A helical minibinder against a GST C-terminal domain-containing protein

The target, from Rotaria sp. Silwood1 (possibly a single domain of the protein): MASNYVFNSVEPPVIKARLKFEKDQKQENEIASLLTDSVQQLHQILTKLEQYSALKDNKQFLAGDNITWADFFCYPPLADLRAINEGKCIQGESAQFTKLAAWMNRMETIESVKKTMKDTLQDGWRPPFLRL

The starting binder, 92 residues long: MSSAEEVLKILKELAKYYEKEDYEKAKELLKKLPKLDDPDKEIAADVIEFVAEAANLAKKIRNKKSRKYILEIFYFIYKAFYYYIEEEEENS

The predicted pose of the binder on its target:
């Protein structure tokens, strides 16, 4: 049951309680390997994102000085990854990808993003338009 | 109907293509989104594959249900856009 604990060390209490019931050592080895691959994959996509984006030219957003669909599409999955240990490379001032970390902080100052994050926390990442 | 409802329709279809990993159709559908500013939509299309990779990675780390997670991502995109144009209309 602890096999997923390292993999999801910064997770909600419900997920944490579920992980306590996993004690199969084989699963722990598979999860450790997946975690290593996942961090490598994250570093690869973040490297590419900086190479293809305007952040390499010190612009404020991914496509230039103004927000575009690129910012709205990229922010949510990265914000979710940023919240866990595997996302330390884009967390805070000591981030490995400092331009991306700064960009995410800038996104979080935008009022529409703040409102969406507030709604998302209240809804628990449940999209209401999919209940139709 | 509002332009926000048309964007919601497009984003629902994009989520289906993301779930199927049909990124060529996703790129074509992306071209139908209204421009938010004067930047090139081709730059937005270039990052769409990175969104797919990031979402798959987050799914592998946190959640088994790929369909639900993809839809939650697109829900966030829609709401952020909706509030963004609402603010732009109020300031115009």
């Amino acid at each position: 049951m602890a096999s997923n604990y390292v993999f999801n060390s910064v997770e909600p209490p419900v997920i944490k309680a579920r992980l306590k019931f996993e004690k199969d050592q084989k699963q722990e080895n598979e999860i450790a390997s997946l975690l290593t691959d996942s961090v490598q994959q994250l570093h690869q996509i973040l490297t590419k994102l900086e190479q293809y984006s305007a952040l390499k030219d010190n612009k404020q957003f991914l496509a230039g000085d103004n927000i575009t669909w690129a910012d709205f599409f990229c922010y949510p999955p990265l914000a979710d990854l940023r919240a866990i240990n595997e996302g330390k490379c884009i967390q805070g001032e000591s981030a490995q990808f400092t331009k991306l970390a700064a960009w995410m902080n800038r996104m979080e100052t935008i009022e529409s993003v703040k409102k969406t994050m507030k709604d998302t926390l209240q809804d628990g990442w449940r999209p209401p338009f999919l209940r139709l | 109907m509002s332009s926000a409802e048309e964007v919601l329709k497009i984003l629902k279809e994009l989520a289906k293509y993301y779930e199927k990993e049909d990124y060529e159709k996703a790129k074509e559908l992306l071209k139908k989104l209204p421009k938010l500013d004067d930047p090139d939509k081709e730059i937005a299309a270039d990052v769409i594959e990175f969104v797919a990779e990031a979402a798959n990675l987050a799914k592998k780390i946190r959640n088994k249900k790929s369909r639900k997670y993809i839809l939650e991502i697109f829900y966030f995109i829609y709401k952020a856009f909706y509030y963004y144009i609402e603010e732009e209309e109020e300031n115009s």

The site was largely helical and hydrophobic, centred on the target's Trp69, Phe72, Phe73, Pro76 and Pro77. Binder helix 3 extended toward target Leu42 and Ile45, and helix 4 toward target Thr116 and Trp125. All structures and binding outcomes here were computed, and none was tested experimentally.

Trial 1 made Glu72→Asp/Phe76→Ile in helix 4. The glutamate had touched target Trp125 and Pro127, while the phenylalanine lay among target Tyr75, Pro76, Thr116, Met117, Thr120 and Trp125. By the model, the variant was far less likely to bind than the starting design. No reliable pose emerged, so contacts could not explain the loss.

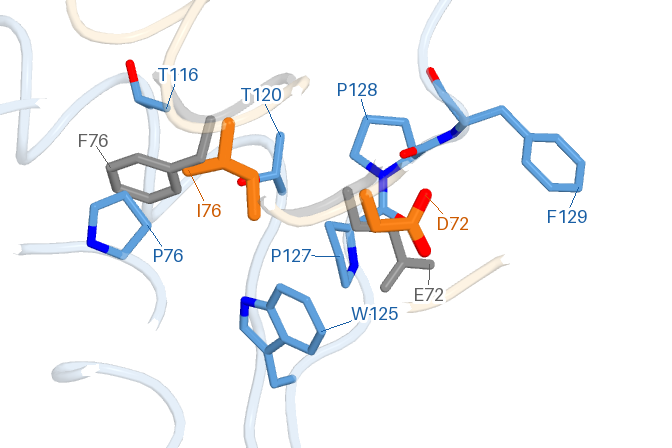
Phe76→Ile/Glu72→Asp near target Pro76, Thr116 and Trp125, with old side chains gray, new ones orange and target residues blue. Dashes in these pictures mark polar contacts in a single prediction; the discussion ignores those that don't recur across predictions.

Trial 2 tried Val51→His/Leu57→Val in helix 3, where the valine met target Phe73 and Cys74, and the leucine target Ser38, Gln41 and Leu42. Binding was predicted to be less likely. Histidine touched target Phe73 and Pro77, and the new valine kept only Leu42. A polar ring in hydrophobic surroundings, the shorter reach at 57, or both may have been responsible.

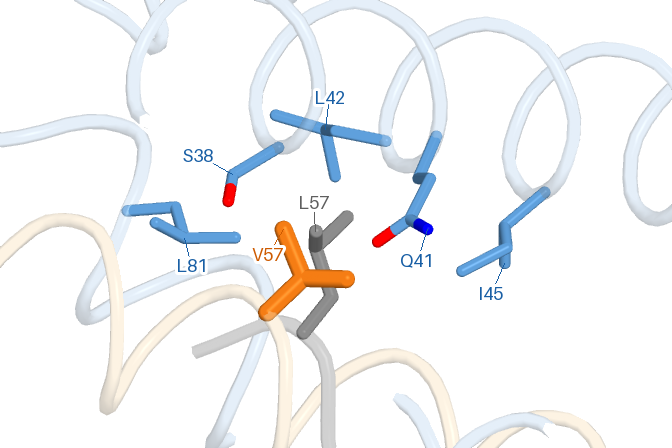
Leu57→Val beside target Ser38, Gln41 and Leu42.

Trial 3 replaced two prolines, Pro34→Leu/Pro39→Val. The first, in helix 2, made a backbone hydrogen bond to target Trp69; the second, in the following loop, had no consistent contact. This design was more likely to bind, by the model, and became the incumbent. Leu34 made no lasting contact, but Val39 reached target Ala63, Thr68 and Trp69. In the shifted pose, binder Asp38 hydrogen-bonded to that tryptophan and binder Glu49 formed a salt bridge with target Lys48. Removing the prolines may have let the loop settle against the target.

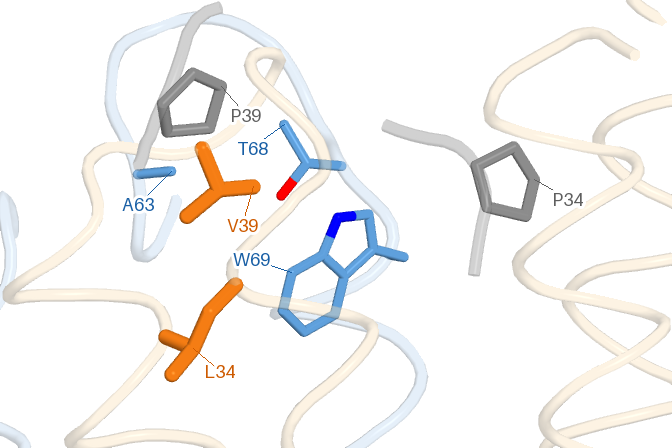
Pro39→Val/Pro34→Leu near target Ala63, Thr68 and Trp69, with the old binder superposed on the new pose.

In trial 4, Val7→Tyr/Phe81→Ile changed residues in helices 1 and 4 that shared target Trp69 and also touched Phe73 and Phe72, respectively. The model made binding much less likely than for the incumbent. Tyrosine found no steady partner, and isoleucine met target Phe72 and Phe73. Both positions had let go of the tryptophan, a plausible cause.

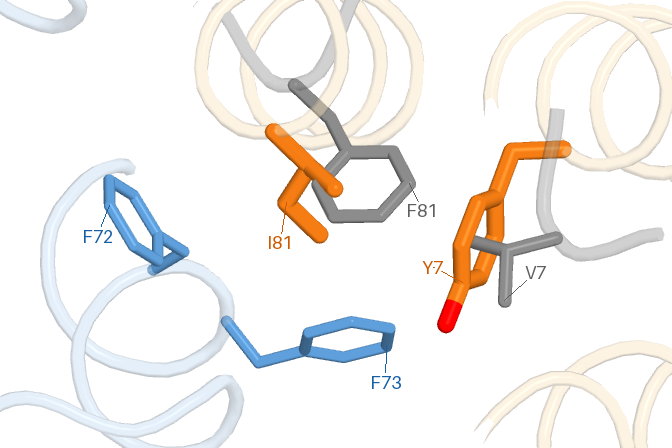
Phe81→Ile/Val7→Tyr near target Phe72 and Phe73, with the old binder superposed on the new pose.

Trial 5 was Phe50→Tyr/Glu72→Arg. The helix 3 phenylalanine sat among target Ile45, Leu49, Cys74 and Leu78, and the glutamate hydrogen-bonded to target Trp125. The predicted likelihood of binding fell sharply. Tyrosine lay instead against target Lys48, Leu49 and Tyr52, while arginine touched Trp125 without the bond. The hydrophobic pocket may have had no place for a hydroxyl, though the charge reversal could also have mattered.

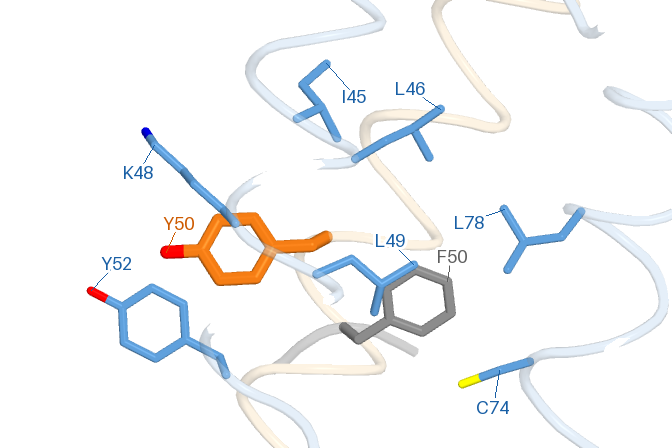
Phe50→Tyr among target Ile45, Lys48, Leu49, Tyr52 and Leu78.

Trial 6 brought Leu11→Phe/Tyr69→Phe. The helix 1 leucine touched target Phe73, and the helix 4 tyrosine hydrogen-bonded to target Asp80. The variant was about as likely to bind, by the model, and the incumbent stayed. Binder Phe11 added target Trp69, while binder Phe69 still rested on the aspartate. Either the hydrogen bond mattered little or new packing offset its loss.

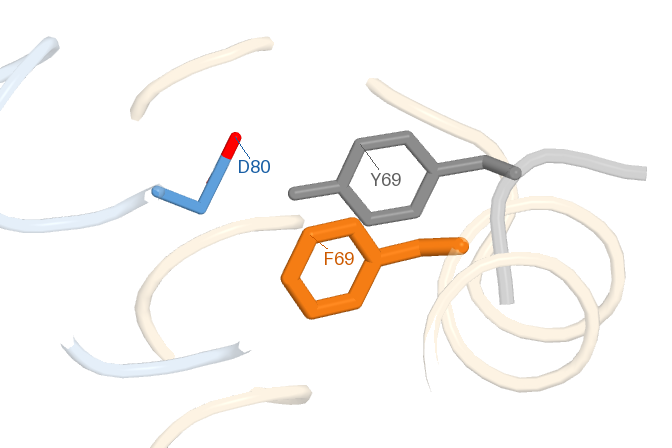
Tyr69→Phe beside target Asp80, with the old binder superposed on the new pose.

Trial 7 made Ala80→Leu/Tyr84→Ile in helix 4. The alanine lay against target Phe72 and Thr116, with backbone hydrogen bonds to Ser112 and Thr116; the tyrosine covered target Ile67 and Phe72. Modelled binding became far less likely. Leucine reached target Val113 but lost both bonds, and isoleucine lost target Ile67. Bulk at 80 may have pushed closely fitted helices apart.

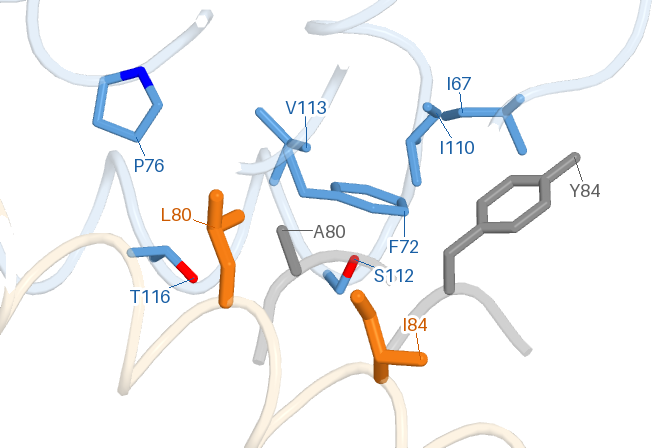
Ala80→Leu/Tyr84→Ile facing target Ile67, Phe72, Ser112 and Thr116.

Trial 8, Phe50→Asn/Lys60→Arg, changed the pocket phenylalanine and a helix 3 lysine that grazed target Ser38. The pair was predicted to be much less likely to bind. Asparagine retained only target Ile45, and arginine met target Glu11. A small amide was probably a poor substitute for a ring among nonpolar side chains.

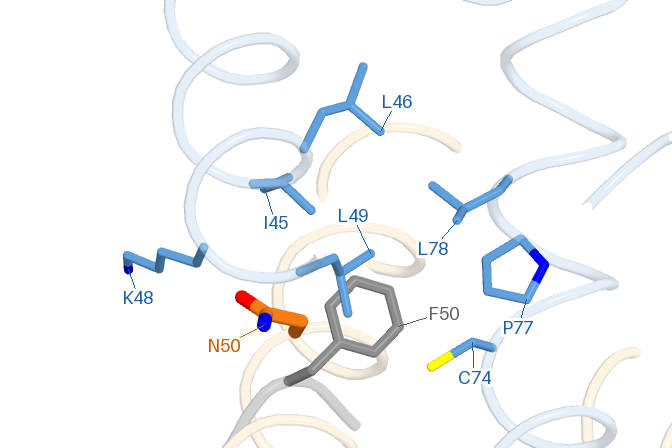
Phe50→Asn near target Ile45, Leu49, Cys74 and Leu78.

Trial 9 combined Arg62→Lys/Phe81→Met. The helix 3 arginine held target Asp80 through a salt bridge and a hydrogen bond to its backbone; the phenylalanine touched target Trp69 and Phe72. By the model, binding was far less likely. The binder could not be placed with confidence, leaving the cause open, but preserving charge and hydrophobicity had not been enough.

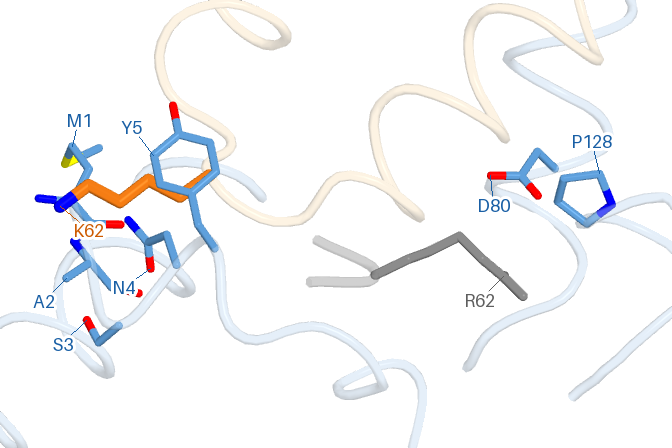
Arg62→Lys near target Asp80 and Tyr5, with the variant superposed on the earlier pose.

In trial 10, Leu33→His/Ile43→Thr altered a helix 2 contact with target Trp69 and Phe73 and a helix 3 contact with target Ala63. The model rated it much less likely to bind. The binder adopted a different pose in which neither new residue consistently met the target, suggesting that this patch needed nonpolar partners.

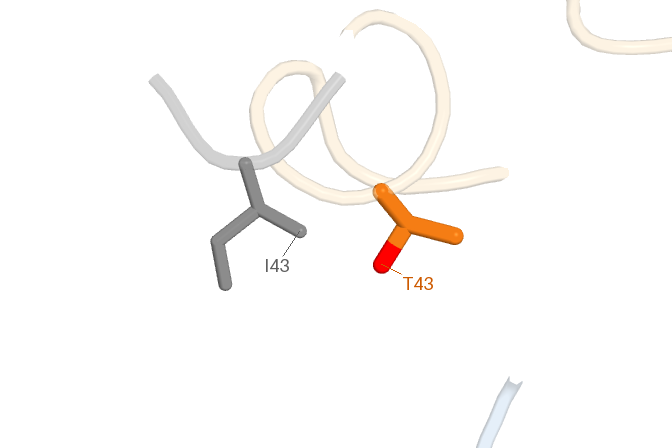
Ile43→Thr, with the old binder superposed on the new pose and no target residue near enough to draw.

Trial 11 tested Leu11→Phe/Ile73→Val. The leucine touched target Phe73, and the helix 4 isoleucine lay over target Pro76 and Pro77. The predicted chance of binding was essentially unchanged, so the incumbent remained. Phenylalanine again added target Trp69, while valine only brushed the prolines. A small gain and a small loss may have cancelled.

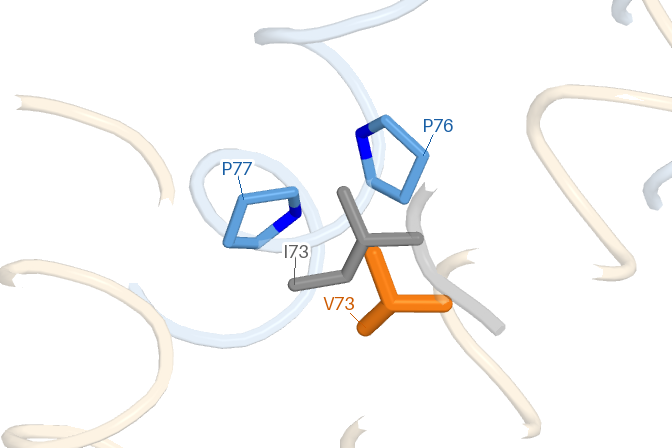
Ile73→Val opposite target Pro76 and Pro77.

Trial 12 was Leu57→Met/Phe76→Tyr. The leucine spanned target Ser38, Gln41, Leu42 and Ile45; the phenylalanine met target Tyr75, Pro76, Thr116, Met117 and Trp125. Binding came out far less likely in the model. Methionine had no stable contact, and tyrosine kept only target Pro76 and Thr116. Poorer packing on either helix could account for it.

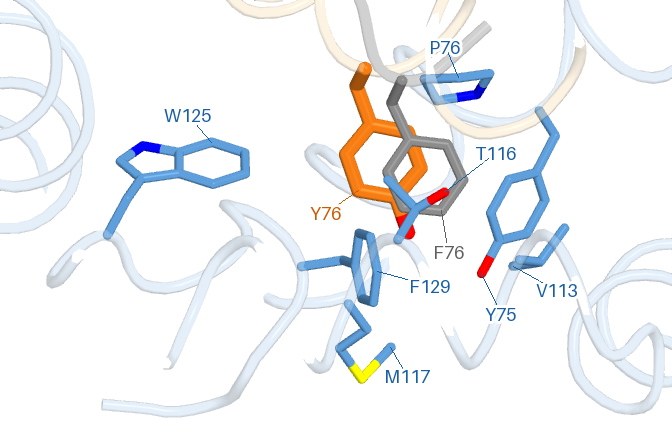
Phe76→Tyr among target Tyr75, Pro76, Thr116 and Met117.

Trial 13 put Ile43→Glu/Ile61→Thr near opposite ends of helix 3. The first isoleucine touched target Ala63, the second target Ser38, Ile84 and Glu86. The variant was much less likely to bind, by the model. With no dependable pose to inspect, the loss of hydrophobic surface was only a guess at the cause.

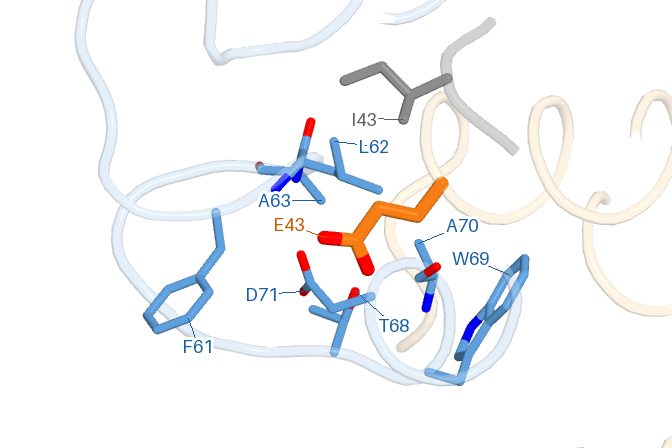
Ile43→Glu near target Ala63, Trp69 and Asp71, with the variant superposed on the earlier pose.

Trial 14 made Ile43→Val/Phe50→Leu, at the contact with target Ala63 and in the pocket lined by target Cys74 and Leu78. The computed likelihood of binding dropped steeply. Valine moved to target Ser53, and leucine merely skimmed target Ile45 and Leu49. Both were still hydrophobic, so size and shape apparently mattered too.

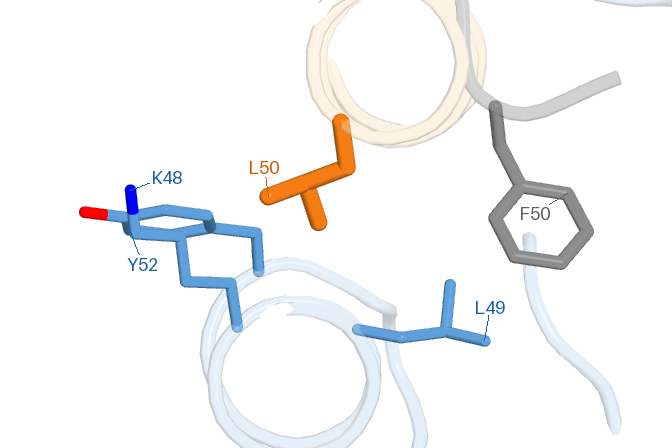
Phe50→Leu near target Lys48, Leu49 and Tyr52, with the old binder superposed on the new pose.

Trial 15 introduced Leu11→Val/Ala80→Ser, where the leucine met target Phe73 and the alanine target Phe72, Ser112 and Thr116. The model judged this design more likely to bind, and it became the incumbent. Valine kept its partner, while serine preserved the backbone hydrogen bonds and added target Val113. As the pose shifted, binder Ile61 gained target Leu35 and Val39, and binder Asp38 traded its hydrogen bond to target Trp69 for packing. Serine may have fitted a space too tight for leucine, although neither replacement was tested alone.

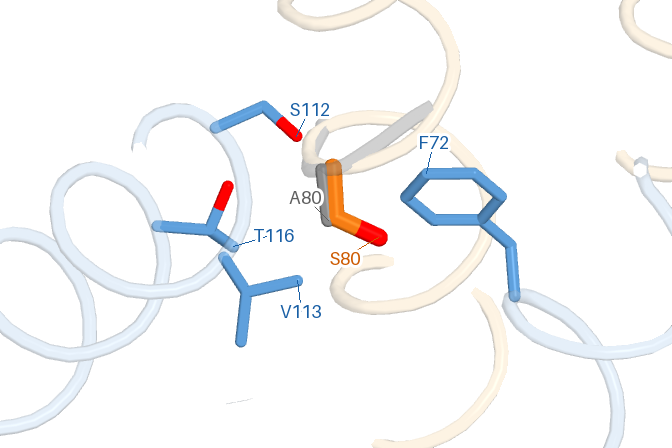
Ala80→Ser facing target Phe72, Ser112, Val113 and Thr116.

Trial 16 changed neighbours in helix 4, Phe76→Tyr/Ile77→Val. The ring touched target Tyr75, Pro76, Val113, Thr116 and Met117, and the isoleucine target Phe72, Phe73 and Pro76. Against the new incumbent, predicted binding was far less likely. Valine kept the same partners, but tyrosine lost target Tyr75 and Val113 while gaining Trp125. Together with trial 12, this cast suspicion on the added hydroxyl.

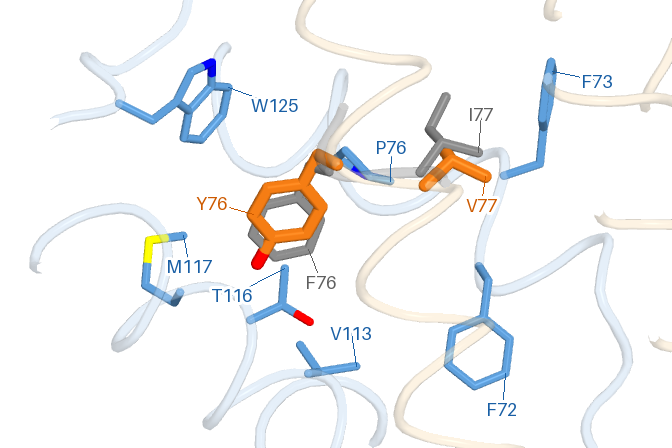
Phe76→Tyr/Ile77→Val near target Phe72, Phe73, Pro76 and Trp125.

Trial 17 tried Val7→Ala/Leu33→Met, at two positions that each touched target Trp69 and Phe73. It was less likely to bind, by the model. Methionine retained both rings, alanine only the tryptophan, and binder Ile61 lost target Leu35 and Val39. Thinner packing around the aromatics may have let the binder slip.

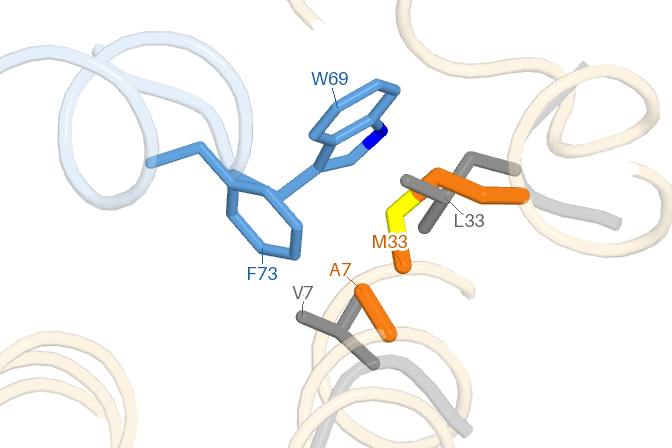
Leu33→Met/Val7→Ala beside target Trp69 and Phe73, with the old binder superposed on the new pose.

Trial 18 was Val51→Met/Phe81→Trp. The valine touched target Phe73, and the phenylalanine target Trp69 and Phe72. The model found binding much less likely. Both new residues kept those partners and methionine added target Pro77, but binder Val7 and Val11 lost their aromatic contacts. The extra bulk probably displaced helix 1.

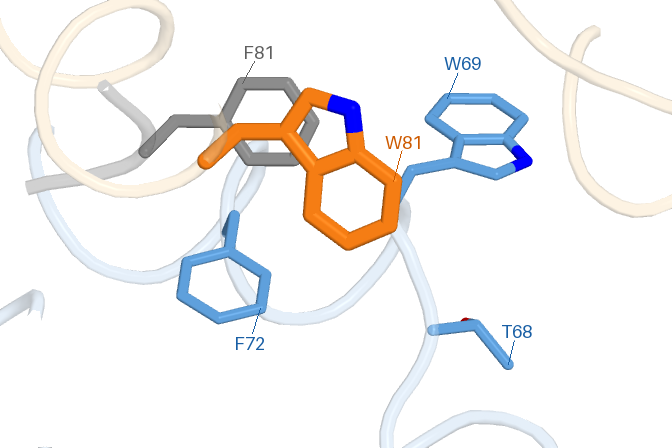
Phe81→Trp beside target Thr68, Trp69 and Phe72.

The best design came from trial 15 and carried Leu11→Val/Pro34→Leu/Pro39→Val/Ala80→Ser. By the model, it was far more likely to bind than the start, and its interface was confidently predicted.

Its sequence: MSSAEEVLKIVKELAKYYEKEDYEKAKELLKKLLKLDDVDKEIAADVIEFVAEAANLAKKIRNKKSRKYILEIFYFIYKSFYYYIEEEEENS

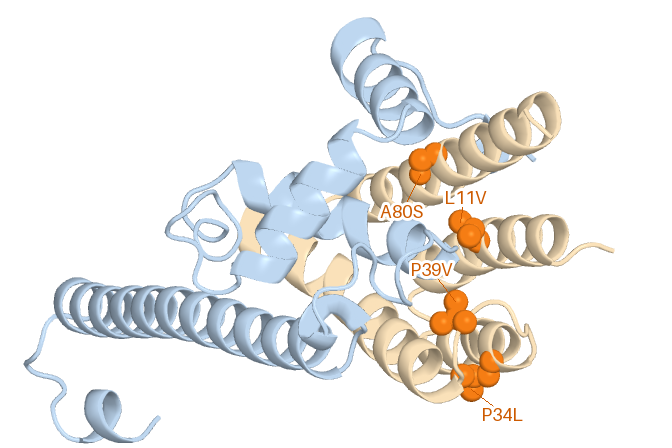
The final complex, with the target pale blue, the binder pale orange and side chains that differ from the start as orange spheres.

The predictions favored a close hydrophobic fit around target Trp69, Phe72 and Phe73, supplied by aliphatic side chains at binder positions 7, 11, 33, 39, 51 and 77 and by the rings of binder Phe81 and Tyr84. They favored phenylalanine in the pockets at binder positions 50 and 76, with Ile43, Leu57 and Ile61 holding down helix 3. Binder position 80 was best kept small, as serine or alanine, preserving backbone hydrogen bonds to target Ser112 and Thr116. Binder Arg62 remained paired with target Asp80, while binder positions 11, 69 and 73 tolerated the hydrophobic alternatives tried.

The predictions disfavored polar residues on the hydrophobic patches, tyrosine or smaller side chains at binder positions 50 and 76, and large additions of bulk at 7, 51, 80 and 81. Because every replacement came in a pair, these preferences for individual positions remain inferences.